# Fitting a nanobody to a bacterial acylphosphatase

How do you grip a surface that is greasy in one spot and charged right beside it? This site on a bacterial acylphosphatase sets a phenylalanine and an isoleucine, on a loop, next to a helix bearing arginine, histidine and lysine. A binder must cover the hydrophobic part without stranding the polar groups.

The target: MIAKKIRVFGRVQGIFFRHSSKIKANELGIRGYAQNREDGSVEIFVQGEDEAIENFVAWARKGPDSAEVKDIKIETIESEKKFNDFYIL

The starting nanobody: QVQLVESGGGLVQAGGSLRLSCAASGSVSRINDMGWYRQAPGKERELVAAINGRRGSAYYADSVKGRFTISRDNAKNTVYLQMNSLKPEDTAVYYCAADLDYDDPIYWGQGTQVTVSS

Co-folded model of the target and the binder:
């Protein structure tokens, strides 16, 4: 199990990115959260199996059809927190 | 909790116009994403237009660009969808949707039918 913190930039807020992230995370068996940030980005924290996380990241580079992701920043996290679900914050 | 109430649907001839309204009540200060989805018979629900409550920026699906305009009156917590140059392909049930900070479920209105006759 690994964890990653993802920040997506572009036209990403106001188009239900967080909801789409929850749907995708549930499909992949991923826990964590998605949060709109004050700078206009969406922060996504994901923890799960290595392959599931890599599949989620591949999806997040484009996001839902409504999104226009212009940049993505990814950090591998050594996290002791374990989430029971995927939350919208 | 948030309640969303749509109005403005109906039957219109191709080329015509309709204006949809969605009034939000309840915990409205936490609403961030608002918009309109539509679902035609036998098809998946698709996002048509959306507006960010804090930034005011708007998104439109390619199929409606130049014809539909979304706007938001924050004082009334109401979102509008002005639909011009309607085509039979726009026929669907239109749903208002809202996504709140710190709340898991997306909120949906009851839906309003839009039927565009040729």
């Amino acid at each position: 199990m690994i964890a990653k913190k993802i920040r997506v930039f572009g036209r990403v807020q106001g188009i239900f990115f967080r909801h789409s992230s929850k749907i995708k995370a549930n499909e992949l068996g991923i826990r964590g959260y998605a949060q709109n940030r004050e700078d206009g980005s969406v922060e996504i924290f994901v923890q799960g199996e290595d392959e599931a996380i890599e599949n989620f990241v591949a999806w997040a580079r484009k996001g839902p059809d409504s999104a226009e992701v212009k940049d993505i920043k990814i950090e591998t996290i050594e996290s002791e927190k374990k989430f029971n679900d995927f939350y919208i914050l | 909790q948030v309640q969303l109430v749509e109005s403005g649907g109906g039957l219109v001839q191709a080329g015509g116009s309709l204006r949809l309204s969605c009034a939000a009540s309840g915990s409205v200060s936490r609403i961030n994403d608002m918009g309109w989805y539509r679902q035609a018979p036998g098809k998946e629900r698709e996002l048509v237009a959306a507006i960010n409550g804090r930034r005011g920026s708007a998104y439109y699906a390619d199929s409606v660009k130049g014809r539909f305009t979304i706007s938001r009156d924050n004082a009334k917590n109401t979102v509008y969808l002005q639909m011009n140059s309607l085509k039979p392909e726009d026929t669907a049930v239109y749903y208002c949707a809202a996504d709140l900070d710190y709340d898991d479920p997306i909120y949906w209105g009851q839906g309003t039918q839009v039927t565009v006759s040729s």

Residues are numbered sequentially along each chain, not by an antibody scheme. Every structure and every shift in binding here comes from computation, not experiment. Each step alters the running best, and every swap is in the binder.

## Glycine 35 to tryptophan

Gly35, in CDR1, grazes target Phe16. In a word, the prediction for tryptophan is worse. No reliable pose emerges, perhaps because the large ring has no room, so glycine stays.

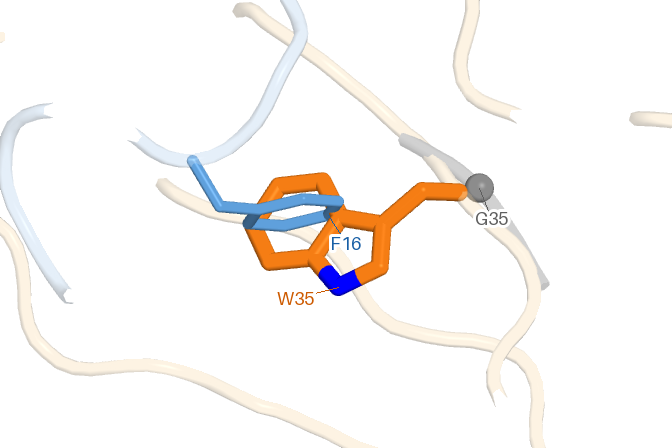
Glycine 35 to tryptophan, overlaid on the earlier pose near target Phe16, with the old side chain gray, the new one orange and target residues blue. In every panel, a dashed line is a polar contact in that particular model; a bond that most other predictions lack is treated as absent in the text.

## Tyrosine 102 to asparagine

Tyr102, in CDR3, rests against target Leu89. Asparagine is likely a setback. The pose becomes uncertain, so this design may depend on the ring's packing, and tyrosine remains.

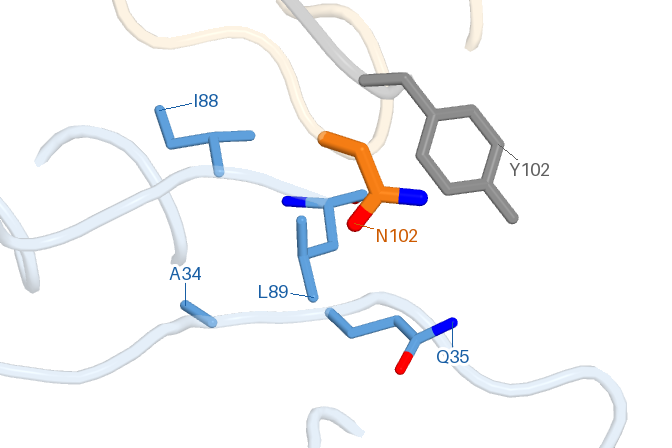
Tyrosine 102 to asparagine, overlaid on the earlier pose near target Ile88 and Leu89.

## Asparagine 32 to glutamine

Asn32, in CDR1, brushes target Arg18 and Asn36. The verdict on glutamine: probable improvement, and it carries forward. The longer amide also skims target Gly14, while binder Asp33 trades its hydrogen bond to that glycine's backbone for a salt bridge with target Arg18. The benefit may come through this neighbor.

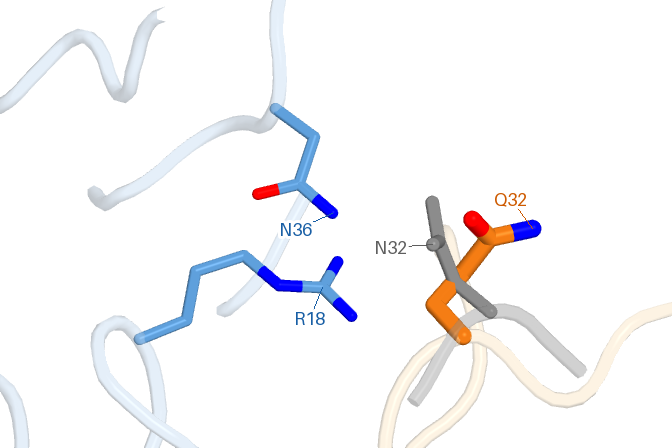
Asparagine 32 to glutamine, with target Arg18 and Asn36.

## Aspartate 104 to serine

Asp104, in CDR3, forms a salt bridge with target Lys22. Computationally, the serine version binds less well than the running best and is dropped. It has no dependable pose, plausibly because serine cannot supply the charge.

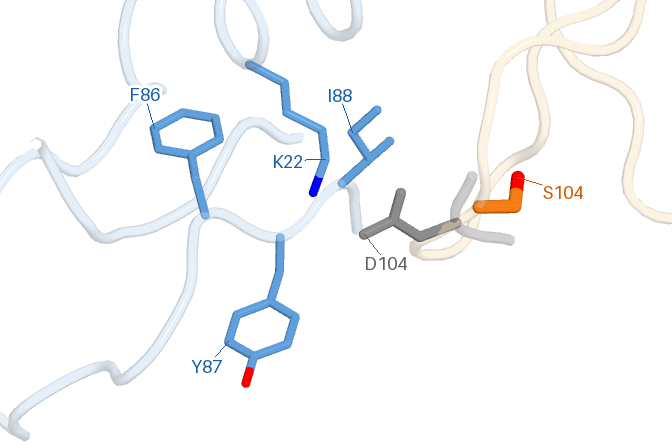
Aspartate 104 to serine, with target Lys22 and Ile88.

## Glycine 35 to arginine, tyrosine 59 to asparagine, tyrosine 102 to phenylalanine

Gly35 grazes target Phe16, Tyr59 in CDR2 lies against target Asp65 and Ser66, and Tyr102 meets target Leu89. The trio is predicted to be much worse and is discarded. No convincing complex forms, and the blame cannot be divided.

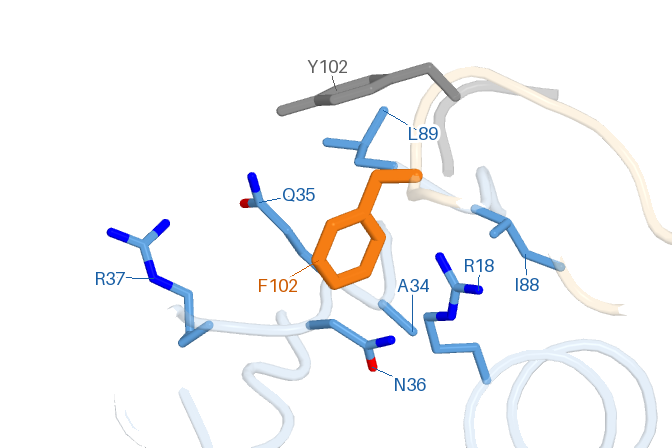
Tyrosine 102 to phenylalanine, overlaid on the earlier pose near target Ile88 and Leu89.

## Tyrosine 59 to asparagine

Alone, this swap removes the ring lying against target Asp65 and Ser66. It is likely a setback. The placement is again unreliable, suggesting that a short amide cannot replace that broad surface. Tyrosine stays.

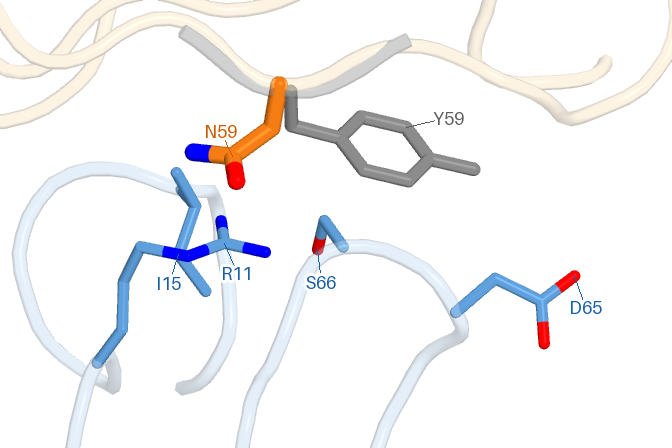
Tyrosine 59 to asparagine, overlaid on the earlier pose near target Arg11, Asp65 and Ser66.

## Serine 57 to aspartate

Ser57, in CDR2, just reaches target Arg11. Aspartate is a probable improvement and joins the running best. It makes no lasting contact itself, but binder Asp33 regains its bond to target Gly14, and binder Leu100 adds a backbone hydrogen bond to target Arg18. The effect looks indirect.

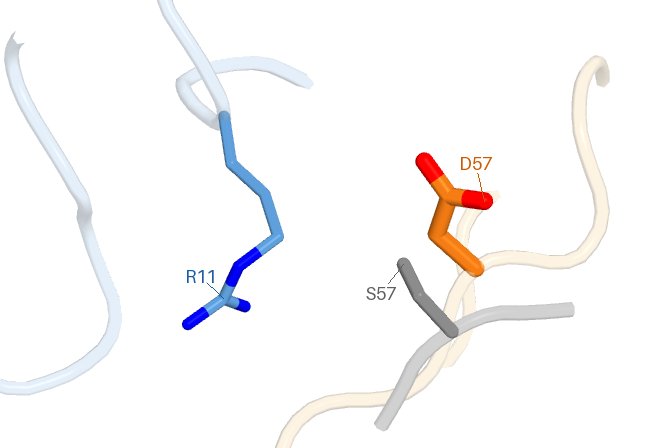
Serine 57 to aspartate, with target Arg11.

## Aspartate 104 to serine, with Asp57 in place

In the current pose, Asp104 only brushes target Ile88. Serine's computed binding compares unfavorably, so aspartate stays. Serine holds no steady contact, and two links vanish: binder Asn52 to the target's Gln13 backbone, and binder Asp101 to target Arg18. The aspartate may help position its surroundings.

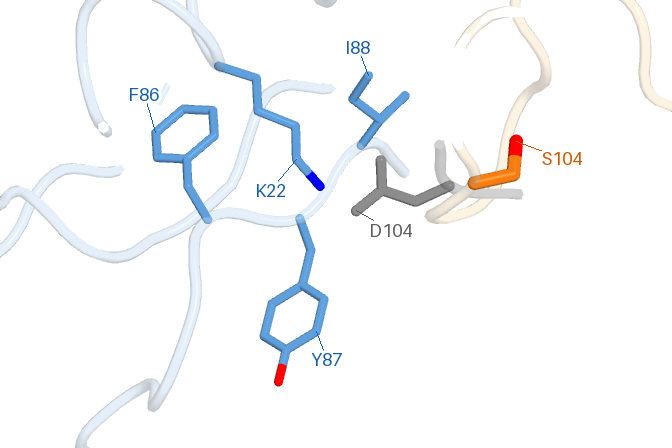
Aspartate 104 to serine, with target Lys22 and Ile88.

## Isoleucine 51 to leucine, leucine 100 to serine, aspartate 104 to serine

Ile51 skims target Gly14, Leu100's backbone bonds to target Arg18, and Asp104 brushes target Ile88. The prediction is worse, and none is kept. Those contacts survive, and binder Gln32 and Arg54 gain contacts with target Asn36 and Glu38. However, binder Asp33 and Asp101 both lose their salt bridges to target Arg18, and Asp33 loses its bond to the target's Ile15 backbone, which may explain the decline.

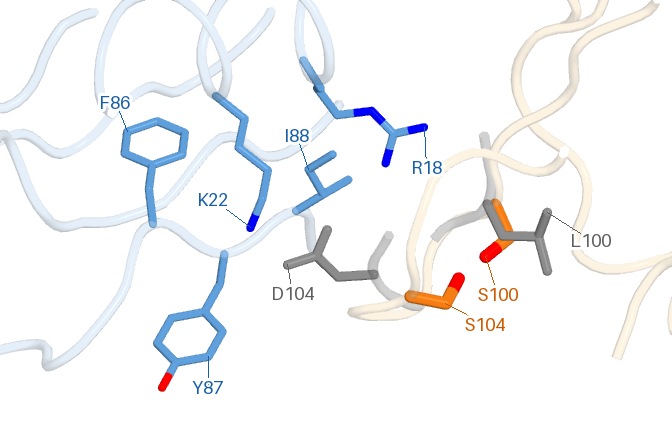
Leucine 100 to serine and aspartate 104 to serine, with target Arg18, Lys22 and Ile88.

## Tyrosine 102 to asparagine, with Gln32 and Asp57 in place

Tyr102 now only grazes target Ile88 and Leu89. Asparagine is likely a wash, so the running best stands. It makes the same light contacts, though binder Asp101 loses its salt bridge to target Arg18. A loosely engaged ring is presumably cheaper to give up.

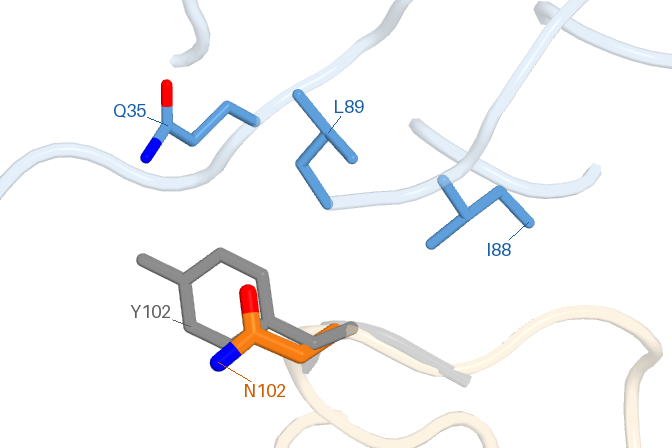
Tyrosine 102 to asparagine, with target Ile88 and Leu89.

## Arginine 54 to leucine

Arg54, in CDR2, lightly touches target Gln13. Leucine is a probable impairment and is set aside. It finds no steady partner, and a hydrophobic group may suit this polar edge poorly.

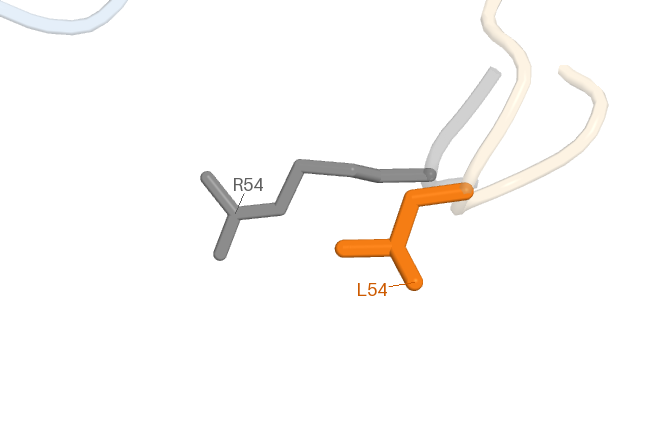
Arginine 54 to leucine, with the old binder overlaid on the new pose and no target residue close enough to draw.

## Asparagine 52 to aspartate, aspartate 99 to glycine, tyrosine 102 to asparagine

Asn52, in CDR2, bonds to the target's Gln13 backbone and lies against its Gly14. In CDR3, Asp99 presses on target Phe16, and Tyr102 grazes target Ile88 and Leu89. Computationally, this binder does far better than the running best, and all three swaps carry forward.

Asp52 and Gly99 touch the target only lightly, but Asn102 now nestles against target Leu89 with a backbone-to-backbone hydrogen bond. Binder Gln32 bonds to target Asn36 and binder Arg54 to the target's Glu38 backbone, while binder Asp101's salt bridge disappears. Glycine may let CDR3 settle differently, though this step cannot assign credit.

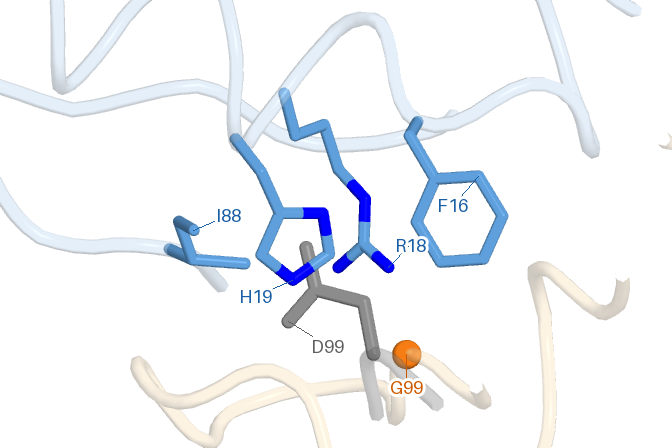
Aspartate 99 to glycine, with target Phe16, Arg18 and His19.

## Arginine 30 to lysine, arginine 55 to lysine, asparagine 102 to glycine

Arg30 has no steady partner, Arg55 skims target Gly10 and Gly40, and Asn102 holds target Leu89. The prediction is much worse, and the set is dropped. No trustworthy pose remains. Lost packing at Leu89 is a suspect, but neither lysine can be cleared.

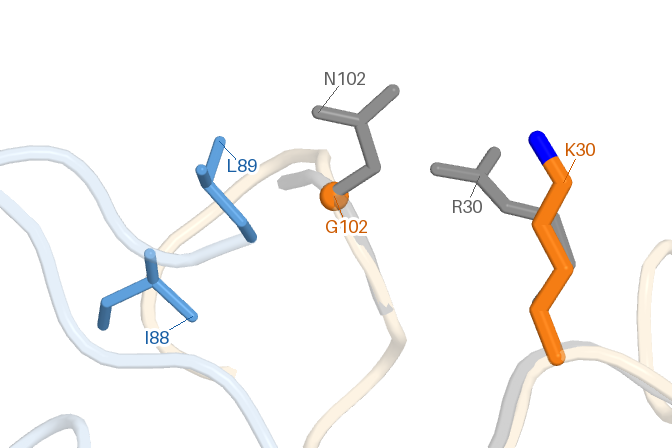
Asparagine 102 to glycine and arginine 30 to lysine, overlaid on the earlier pose near target Ile88 and Leu89.

## Glycine 99 to proline, aspartate 104 to glutamate, isoleucine 106 to aspartate

Gly99 brushes target Phe16, Arg18 and His19. Asp104 pairs with target Lys22 and bonds to the target's Ile88 backbone, despite target Asp85 nearby. Ile106 covers target Phe16 and His19. Together the swaps are likely a major setback, and none survives. The pose is unresolved; a stiffer loop, a longer acid or a charge against the phenyl ring could each contribute.

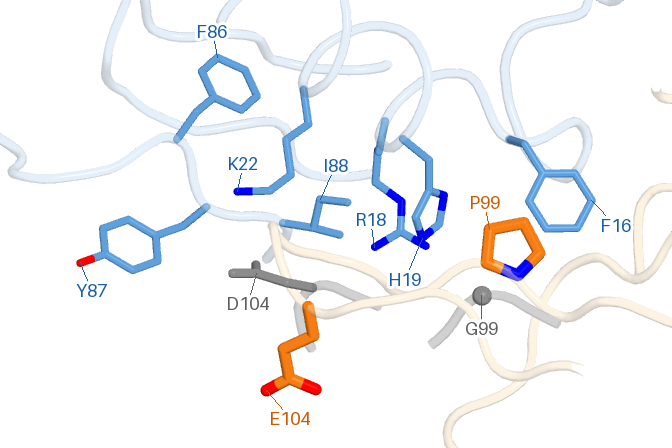
Aspartate 104 to glutamate and glycine 99 to proline, overlaid on the earlier pose near target Phe16, Lys22 and Ile88.

## Methionine 34 to leucine

Met34, in CDR1, grazes target Gly14 and Phe16. The verdict on leucine: probable improvement, and it is adopted. Its contacts are unchanged, so they do not explain the gain.

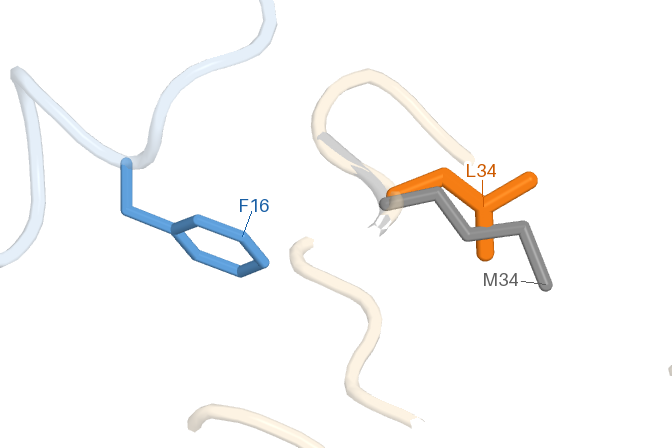
Methionine 34 to leucine, with target Phe16.

## Alanine 97 to isoleucine, alanine 98 to serine, isoleucine 106 to valine

Ala97 sits against target Phe16, Ala98 skims it, and Ile106 covers both it and target His19. Computed binding falls far below the running best, which stands. No credible pose emerges. Together these swaps may spoil the fit around the ring.

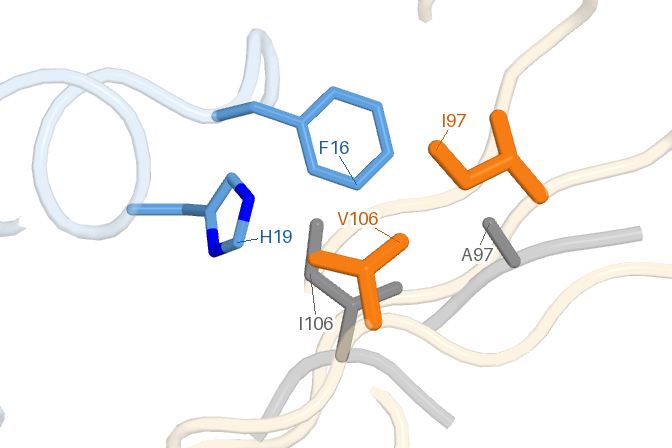
Isoleucine 106 to valine and alanine 97 to isoleucine, with target Phe16 and His19.

## Alanine 98 to glycine

Ala98, at the base of CDR3, has only slight contact with target Phe16. The prediction for glycine is much worse, so alanine stays. The light touch persists, leaving the loss unexplained by contacts; the methyl group may brace the loop.

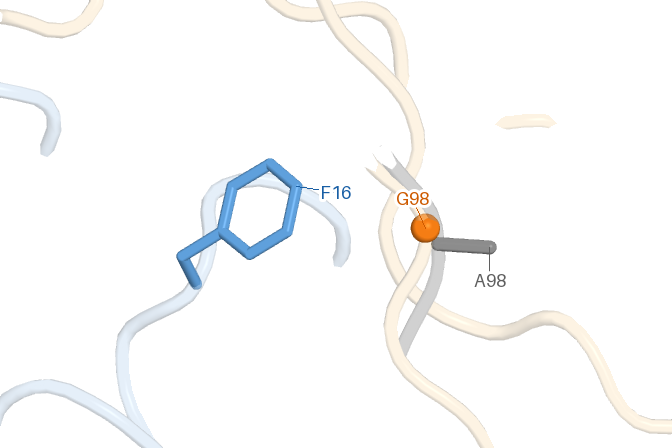
Alanine 98 to glycine, with target Phe16.

## Glycine 99 to aspartate

Gly99 brushes target Phe16, Arg18 and His19. Restoring aspartate is likely a setback, and glycine stays. Asp99 presses on target Phe16 and Ile88, and binder Ala50 gains contact with Phe16. But binder Asp104 loses its salt bridge to target Lys22, and binder Tyr59 leaves target Arg11. This suggests glycine contributed to the earlier triple gain by letting the loop sit closer to its partners.

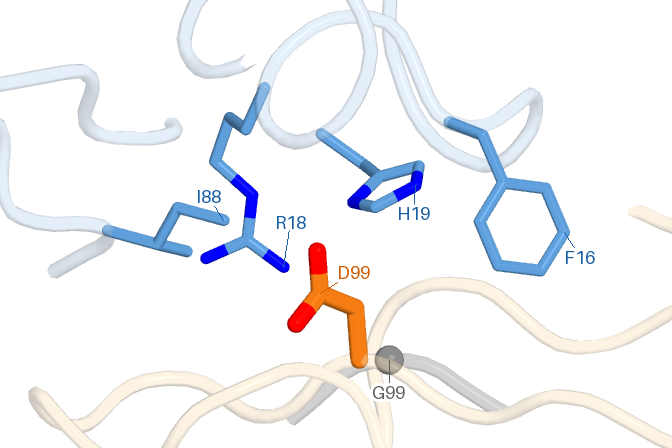
Glycine 99 to aspartate, with target Phe16, Arg18, His19 and Ile88.

## What this target wants

The best design overall carries Gln32, Leu34, Asp52, Asp57, Gly99 and Asn102. It is predicted to bind far better than the start, with a confidently modelled interface.

Its sequence: QVQLVESGGGLVQAGGSLRLSCAASGSVSRIQDLGWYRQAPGKERELVAAIDGRRGDAYYADSVKGRFTISRDNAKNTVYLQMNSLKPEDTAVYYCAAGLDNDDPIYWGQGTQVTVSS

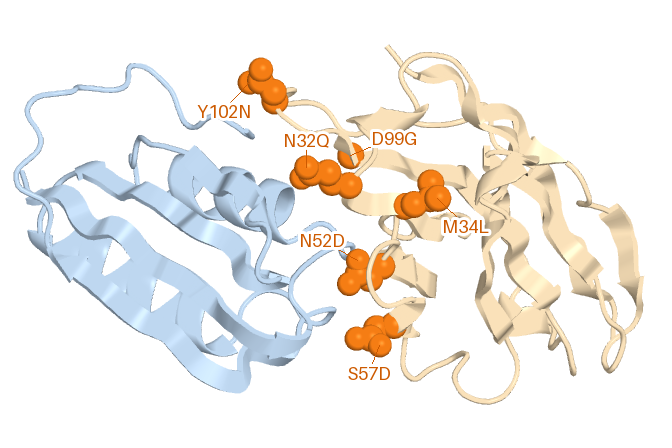
The final complex, with the target pale blue, the binder pale orange and the changed side chains as orange spheres.

The predictions favor a snug hydrophobic cradle for target Phe16, built from binder Tyr37, Leu47, Ala97 and Ile106. Around it they favor well-placed acids: binder Asp33 bonds to the target backbone from Gly14 to Phe16 and pairs with target Arg18, while binder Asp104 pairs with target Lys22.

At the edges, the modelled binder uses Tyr59's ring against target Arg11 and Ser66, Gln32's amide against target Asn36, and Arg54 against the target's Glu38 backbone. Binder Asn102 and Asp103 make backbone bonds to target Leu89 and Ile88, apparently helped by glycine at binder position 99.

On the binder, the predictions argue against bulk at 35, leucine at 54, asparagine at 59, serine at 104 and any replacement tried for Ala98, whose contact is slight but whose removal is expected to be costly.